Researcher: The target is a putative nucleic acid-binding protein containing a PIN domain: MRVLLDTNVVLDLLLDREPFSELAQAIFLTVESKQIQGFLCPTTLTTLYYLLSKHLNKKQCNQTMENLLALFEISTLTKSVLIDSVRSVGSDFEDSVIYTSAKHTKIDVIVTRDKTGFKNSAIKVMSPQDFLIFMDAN

The starting binder is this nanobody, numbered sequentially along its chain: QLQLVESGGGLVQAGGSMRLSCAASRNIRELTMGWHRQAPGKQRELVAKIFFIIANYADSVKGRFTISRDNTKNTVYLQMNSLKVEDTAVYYCAAYNVRRKIYYWGQGTQVTVSS

Co-folded model of the target and the binder:
């Protein structure tokens, strides 16, 4: 199963954001154990680096990116993806890019705390908790 | 089933440094490892935790303490610098399995900071 995590799900773990950090840890374990094939959008990595730099030094930021790249595969981000993203912008361009990148990567599930950015998604969208319940049932 | 053994505690002067070690009996790669402490008459509190390479610290120790792990040795470390008298406590190594919601605890090691 091909699963994309949105930026905030990864941030919950990286910044220890309660009460969500344990859910994010559990999802990361499903990727580490290879129960799922985990994906991140390239824009997620650039946003993460920027936000982490407010809390971490350069060496720590670089090491965090290397660890994420070792654990996750990266969704497709091409000119074609960006063109489709601009044409389908709902409320947020970054969410449109993540969605369109996921679509071109044949993602089965997008995991996000805020489904409103993916409201008209052809791809299944789950909260972290709903995703973990789904994984336990299957 | 998971055993945790702390070492490195003892007496140190204020402003000094000390390094705690925690050896685990099994693989710790997927666990959240941490250090907690309990001062006399106080509740046990989190000092630092690490999941993969992501570390988090209590505000009272930020900039002074560093947690690290060596998964090849199944060992977690706490480097404590600029020690203060209020750092005096029993320090416990902890492992948390987020999937099972189970904590594993070491026996504790005494750290005493004298003025």
């Amino acid at each position: 199963m091909r699963v994309l995590l949105d930026t905030n799900v990864v941030l919950d773990l990286l910044l220890d954001r309660e009460p969500f950090s344990e859910l994010a840890q559990a999802i990361f374990l499903t990727v580490e154990s290879k129960q799922i094939q985990g994906f991140l959008c390239p824009t997620t990595l650039t946003t993460l680096y920027y936000l982490l730099s407010k809390h971490l030094n350069k060496k720590q930021c670089n090491q965090t990116m290397e660890n994420l790249l070792a654990l996750f595969e990266i969704s497709t981000l091409t000119k074609s993806v960006l063109i489709d993203s601009v044409r389908s912008v709902g409320s947020d361009f970054e969410d449109s890019v993540i969605y369109t990148s996921a679509k071109h990567t044949k993602i089965d599930v997008i995991v996000t705390r805020d489904k409103t950015g993916f409201k008209n998604s052809a791809i299944k969208v789950m909260s972290p908790q709903d995703f973990l319940i789904f994984m336990d049932a299957n | 089933q998971l055993q945790l053994v702390e070492s490195g505690g003892g007496l140190v002067q204020a402003g000094g440094s000390m390094r705690l070690s925690c050896a685990a009996s099994r693989n710790i790669r997927e666990l959240t490892m941490g250090w907690h402490r309990q001062a006399p008459g106080k509740q046990r509190e989190l000092v630092a935790k690490i999941f993969f390479i992501i570390a988090n610290y209590a505000d009272s120790v930020k900039g002074r303490f560093t947690i690290s792990r060596d998964n090849t040795k199944n060992t977690v470390y706490l480097q404590m610098n600029s020690l203060k008298v209020e750092d005096t406590a029993v320090y416990y190594c902890a492992a948390y399995n987020v999937r099972r919601k189970i904590y594993y605890w070491g026996q504790g090691t005494q750290v005493t900071v004298s003025s």

Modeller: All structures and binding changes here are computed predictions, not laboratory measurements.

Researcher: Does R29P render the binder less effective at binding the target?

Modeller: Yes, it is predicted to be less effective. Arg29, in the binder's CDR1 loop, forms a salt bridge with target Glu32, whereas uncharged proline only grazes that residue. A new salt bridge from binder Arg99 to target Asp136 apparently does not compensate. The starting design remains our reference for comparison.

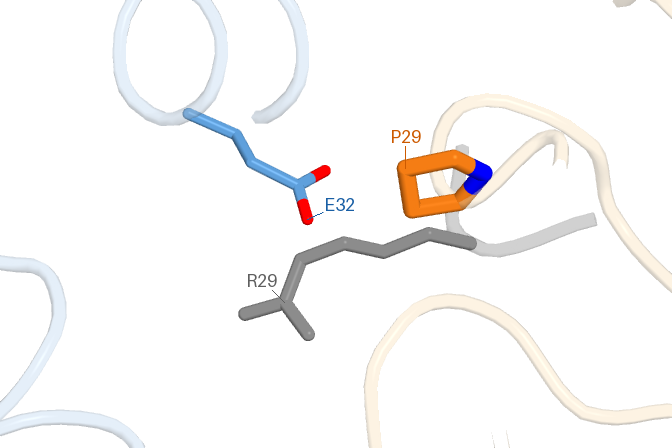
R29P beside target Glu32, with the old side chain gray, the new one orange and target residues blue. Each close-up shows one of several predicted models, with close polar atoms joined by dashes; only those that persist from model to model count as bonds in the text.

Researcher: Is K49Y favourable or unfavourable for binding?

Modeller: Strongly unfavourable, by prediction. Lys49 in CDR2 pairs with the negative charge of target Asp16. The mutant cannot be placed reliably on the target, so its contacts are unknown, but losing the positive charge is a plausible cause.

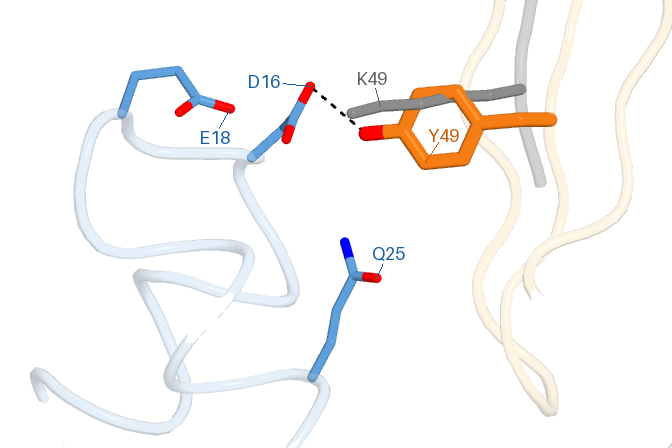
K49Y with target Asp16, Glu18 and Gln25.

Researcher: Gain, loss or no change from R99Y?

Modeller: A large predicted loss. Arg99 in CDR3 lies against target Leu29 and hydrogen bonds to its backbone. With tyrosine, no dependable binding arrangement emerges. A rigid ring may be unable to reproduce the reach and hydrogen bonding of arginine.

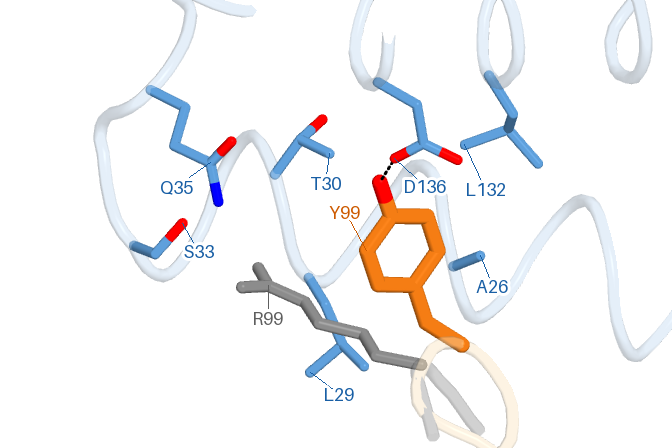
R99Y among target residues including Ala26, Leu29, Gln35 and Asp136.

Researcher: Does E30R make the binder less effective?

Modeller: No, it is predicted to bind better. Glu30 in CDR1 rests against target Leu29. Arginine keeps that contact, reaches target Glu32 and Ser33, and forms a salt bridge with Glu32. Reversing the charge probably suits this acidic neighbour. Binder Arg99 also gains a hydrogen bond to target Gln35 and a salt bridge to Asp136. This mutant becomes the reference.

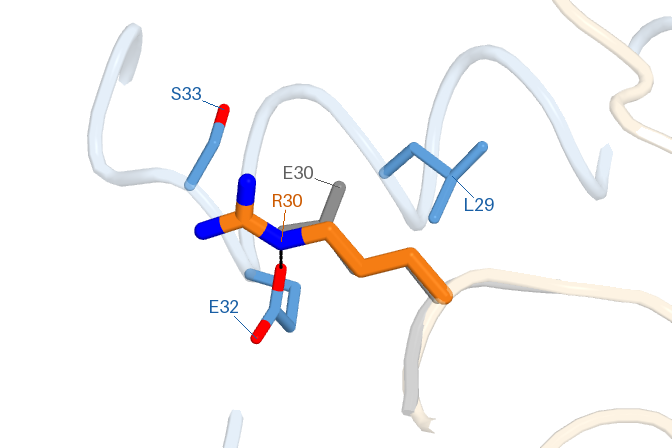
E30R with target Leu29, Glu32 and Ser33.

Researcher: Is I53D favourable or unfavourable?

Modeller: Favourable in the prediction. Ile53 in CDR2 sits against target Thr64 and Asn67, while aspartate only brushes Asn67. Binder Asn56 gains a hydrogen bond to the backbone of target Leu14, but binder Arg30 and Arg99 lose their contacts with target Ser33 and Gln35, respectively. A polar residue may suit these polar surroundings, though the contacts do not clearly explain the gain. I53D joins E30R in the reference.

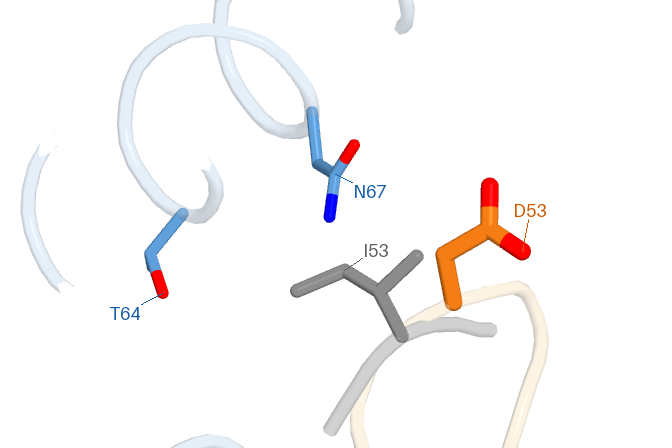
I53D with target Thr64 and Asn67.

Researcher: Gain, loss or no change from Y96R?

Modeller: A predicted gain. Tyr96 in CDR3 lies against target Glu22 and hydrogen bonds to it. Arginine preserves the packing and makes a salt bridge, probably a better match for the carboxylate. Binder Lys49 also picks up a salt bridge with target Glu18. The reference is now E30R+I53D+Y96R.

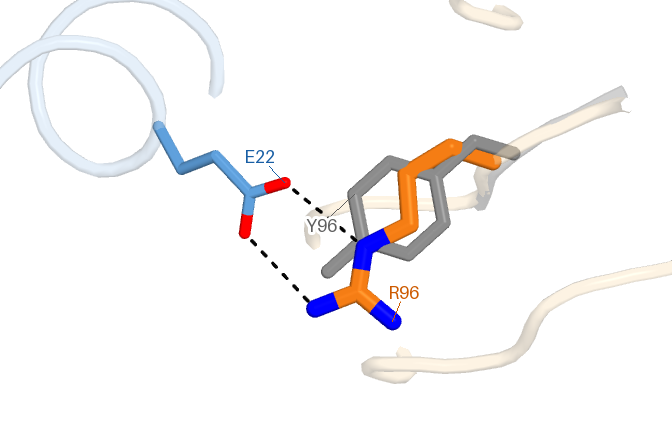
Y96R beside target Glu22.

Researcher: Does F51L render the binder less effective?

Modeller: Yes, far less effective, as modelled. Phe51 in CDR2 nestles among target Leu13, Gln25, Phe28 and Leu29, a largely hydrophobic helical patch. Leucine retains only Gln25, which suggests that being hydrophobic is insufficient without the ring's size and shape. Binder Phe52 gains contact with target Phe28, and the backbone of binder Asp53 hydrogen bonds to target Asn67, without rescuing the mutant.

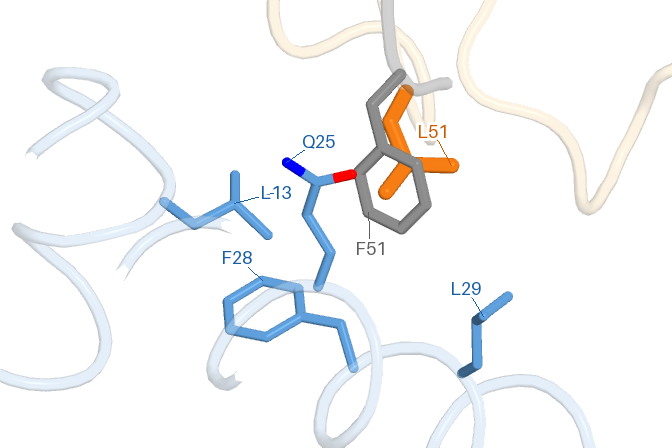
F51L with target Leu13, Gln25, Phe28 and Leu29.

Researcher: Is R96K favourable or unfavourable for binding?

Modeller: It is predicted to be unfavourable, so Arg96 stays. Both side chains lie against target Glu22 and form a salt bridge with it, so the contacts do not explain the difference. Arginine's broad, flat charged group may offer better geometry than lysine's amine.

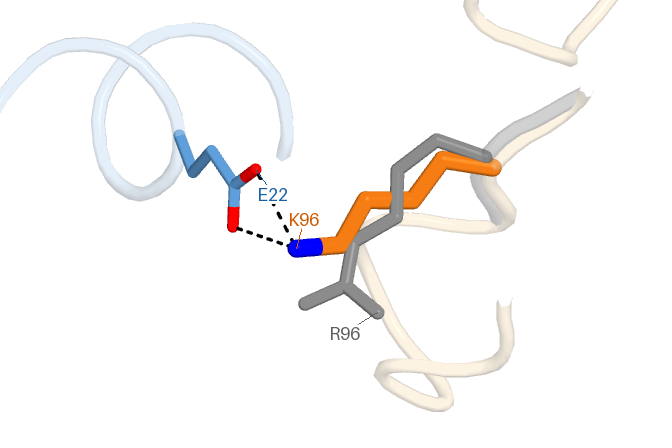
R96K beside target Glu22.

Researcher: Gain, loss or no change from F51Y?

Modeller: A large computed loss. Tyrosine keeps the binder's contacts with target Leu13 and Gln25 but loses Phe28 and Leu29. The added hydroxyl may be hard to accommodate in this mostly nonpolar patch, moving the ring away from its original seat.

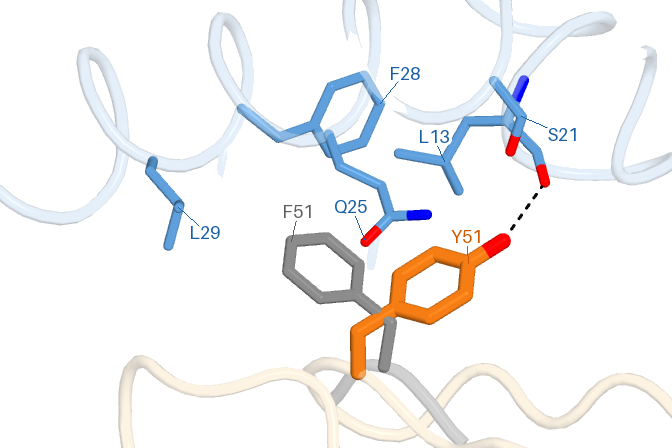
F51Y with target Leu13, Ser21, Gln25, Phe28 and Leu29.

Researcher: Does R30A weaken binding?

Modeller: Yes, predicted binding is much weaker. Binder Arg30 contacts target Leu29 and forms a salt bridge with Glu32, while alanine merely rests against Glu32. The binder shifts, its Phe51 and Phe52 both leave target Leu29, and Phe52 meets target Asn67 and Leu68. The long, charged side chain seems to help hold the binder in position.

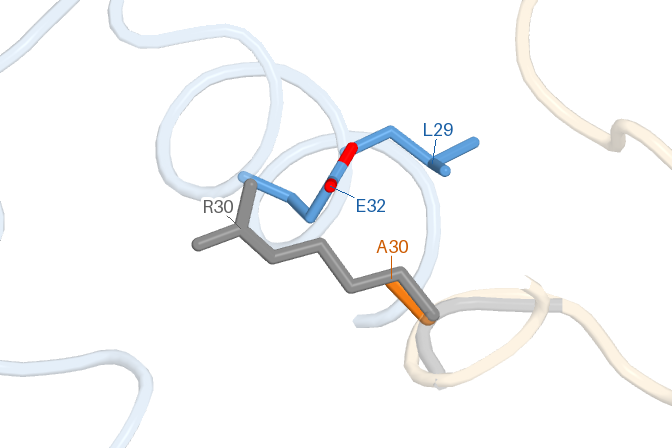
R30A with target Leu29 and Glu32, the old binder superimposed on the new pose.

Researcher: Is F52P favourable or unfavourable?

Modeller: Very unfavourable in the prediction. Phe52 in CDR2 lies against target Leu29 and Glu32, whereas proline contacts target Leu71 instead. Among other rearrangements, binder Val98 loses target Glu22 and binder Lys49 loses target Glu18. Removing the aromatic surface probably hurts, and proline may also constrain the loop.

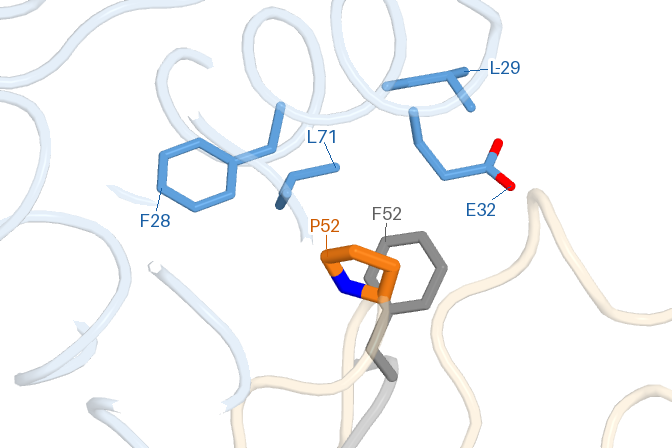
F52P with target Phe28, Leu29, Glu32 and Leu71.

Researcher: Gain, loss or no change from A55P?

Modeller: Essentially no predicted change, and the reference keeps Ala55. Neither residue at this CDR2 position makes lasting contact with the target. Binder Phe52 gains contact with target Phe28, while the salt bridge from binder Lys49 to target Glu18 disappears, suggesting that this particular bridge is dispensable.

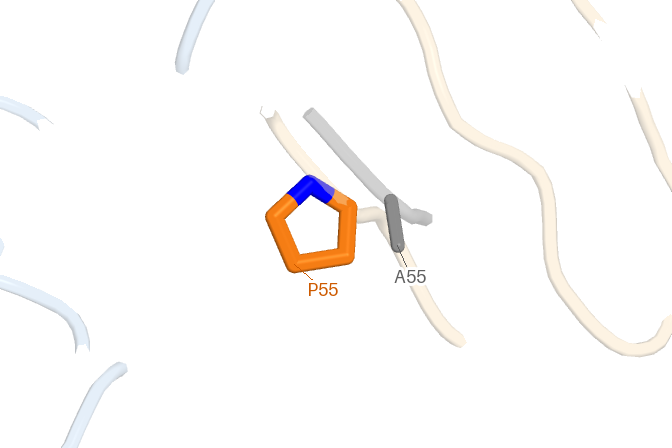
A55P, with no target residue near enough to be drawn.

Researcher: Does F51K make the binder less effective?

Modeller: Yes, it is expected to be far less effective. The binder gives up the ring that contacts target Leu13, Gln25, Phe28 and Leu29, and the mutant has no trustworthy placement. Burying lysine's charge against such an oily surface would probably be costly.

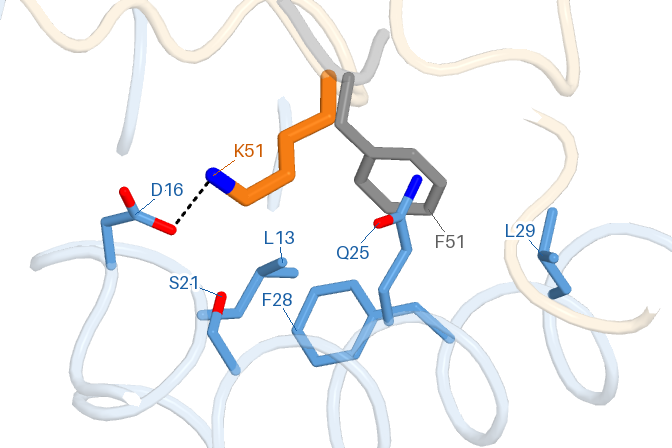
F51K among target residues including Leu13, Gln25, Phe28 and Leu29.

Researcher: Is F52N favourable or unfavourable for binding?

Modeller: Strongly unfavourable, as computed. In place of phenylalanine's packing against target Leu29 and Glu32, asparagine makes only glancing contact with target Phe28, Glu32, Asn67 and Leu71. Since asparagine lacks proline's backbone restriction, the missing bulky ring is the likelier common explanation for both mutants at this position.

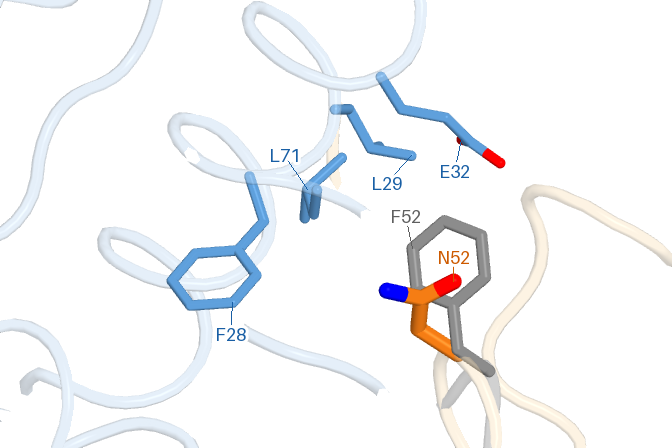
F52N with target Phe28, Leu29, Glu32 and Leu71.

Researcher: Gain, loss or no change from F51Q?

Modeller: A large predicted loss. The complex is too uncertain to assign contacts to glutamine. Its flexible, polar side chain is presumably a poor substitute for a ring against target Leu13, Phe28 and Leu29. Together with leucine, tyrosine and lysine, it suggests that this site needs both phenylalanine's shape and its nonpolar character.

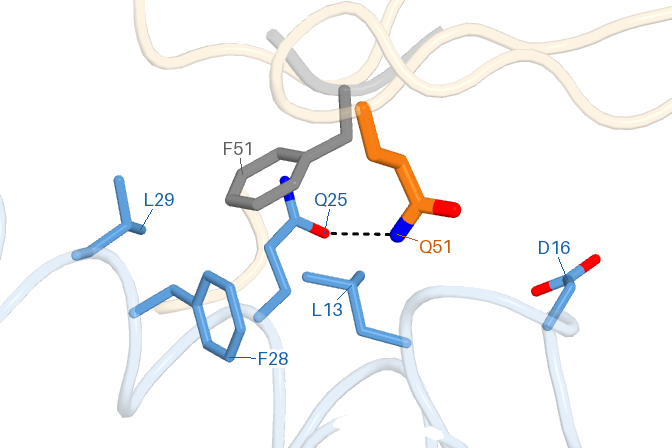
F51Q with target Leu13, Asp16, Gln25, Phe28 and Leu29.

Researcher: Does R30T render the binder less effective?

Modeller: Yes, much less effective by prediction. The salt bridge to target Glu32 goes and the binder moves. Threonine makes a backbone hydrogen bond to target Gln25 and contacts Phe28, Glu32 and Leu71, while binder Phe51 and Phe52 trade target Leu29 for Leu14. As with alanine, the new contacts seem unable to replace the arrangement that arginine supports.

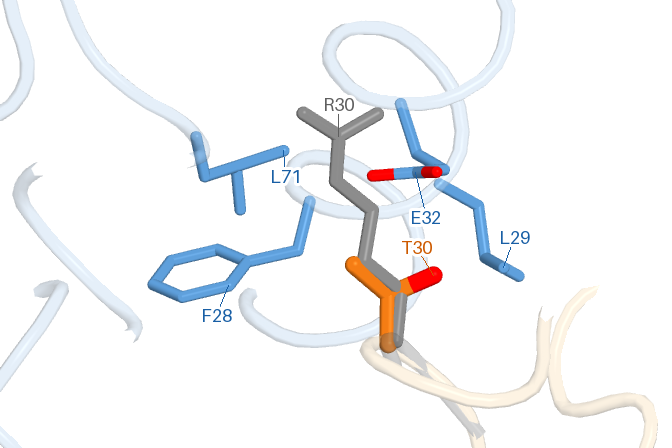
R30T with target Phe28, Leu29, Glu32 and Leu71, the old binder superimposed on the new pose.

Researcher: Is K49N favourable or unfavourable?

Modeller: It is predicted to be very unfavourable. Binder Lys49 forms salt bridges with target Asp16 and Glu18, both in a loop. Asparagine offers only a hydrogen bond to Asp16, and a new one from binder Tyr103 to target Glu22 does not make up the difference. As with tyrosine here, the missing positive charge probably matters.

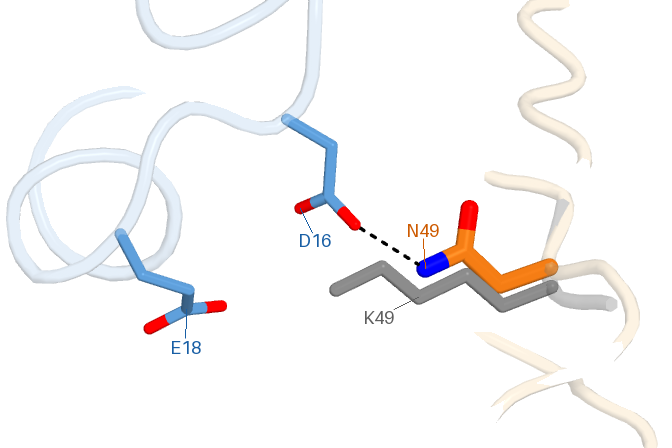
K49N with target Asp16 and Glu18.

Researcher: Which design is best overall?

Modeller: E30R+I53D+Y96R, which has a confidently modelled interface and is predicted to bind far better than the start: QLQLVESGGGLVQAGGSMRLSCAASRNIRRLTMGWHRQAPGKQRELVAKIFFDIANYADSVKGRFTISRDNTKNTVYLQMNSLKVEDTAVYYCAARNVRRKIYYWGQGTQVTVSS

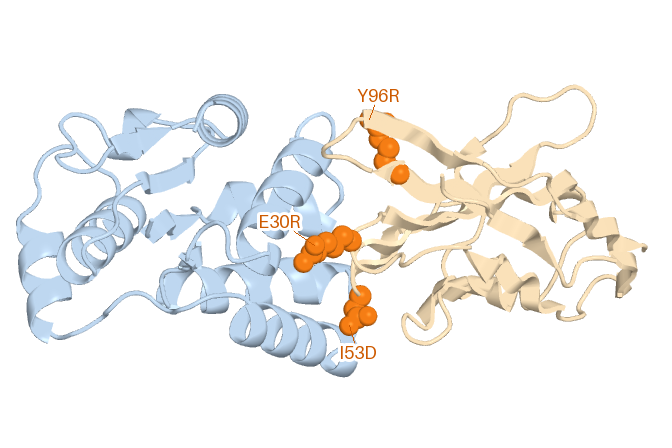
The whole final complex, with the target pale blue, the binder pale orange and the side chains of E30R+I53D+Y96R as orange spheres.

Researcher: What does this target want from a binder?

Modeller: The predictions favour an aromatic centre flanked by positive charges. Binder Phe51 covers target Leu13, Gln25, Phe28 and Leu29, with binder Phe52 alongside on target Leu29 and Glu32. Around them, binder Arg30 pairs with target Glu32, Lys49 with target Asp16 and Glu18, and Arg96 with target Glu22, where arginine is preferred to both tyrosine and lysine.

They also favour keeping binder Arg29 by target Glu32 and binder Arg99 against target Leu29. Aspartate is preferred to isoleucine at binder position 53, for unclear reasons, while position 55 tolerates proline. Binder Thr32, Ile54, Asn56 and Val98 make further contacts, but no replacement tests their importance.

The predictions argue against short neutral residues at binder position 30, removing the charge at 49, replacing either phenylalanine, proline at 29 and tyrosine at 99. At position 51, even the seemingly conservative leucine and tyrosine are expected to weaken binding greatly.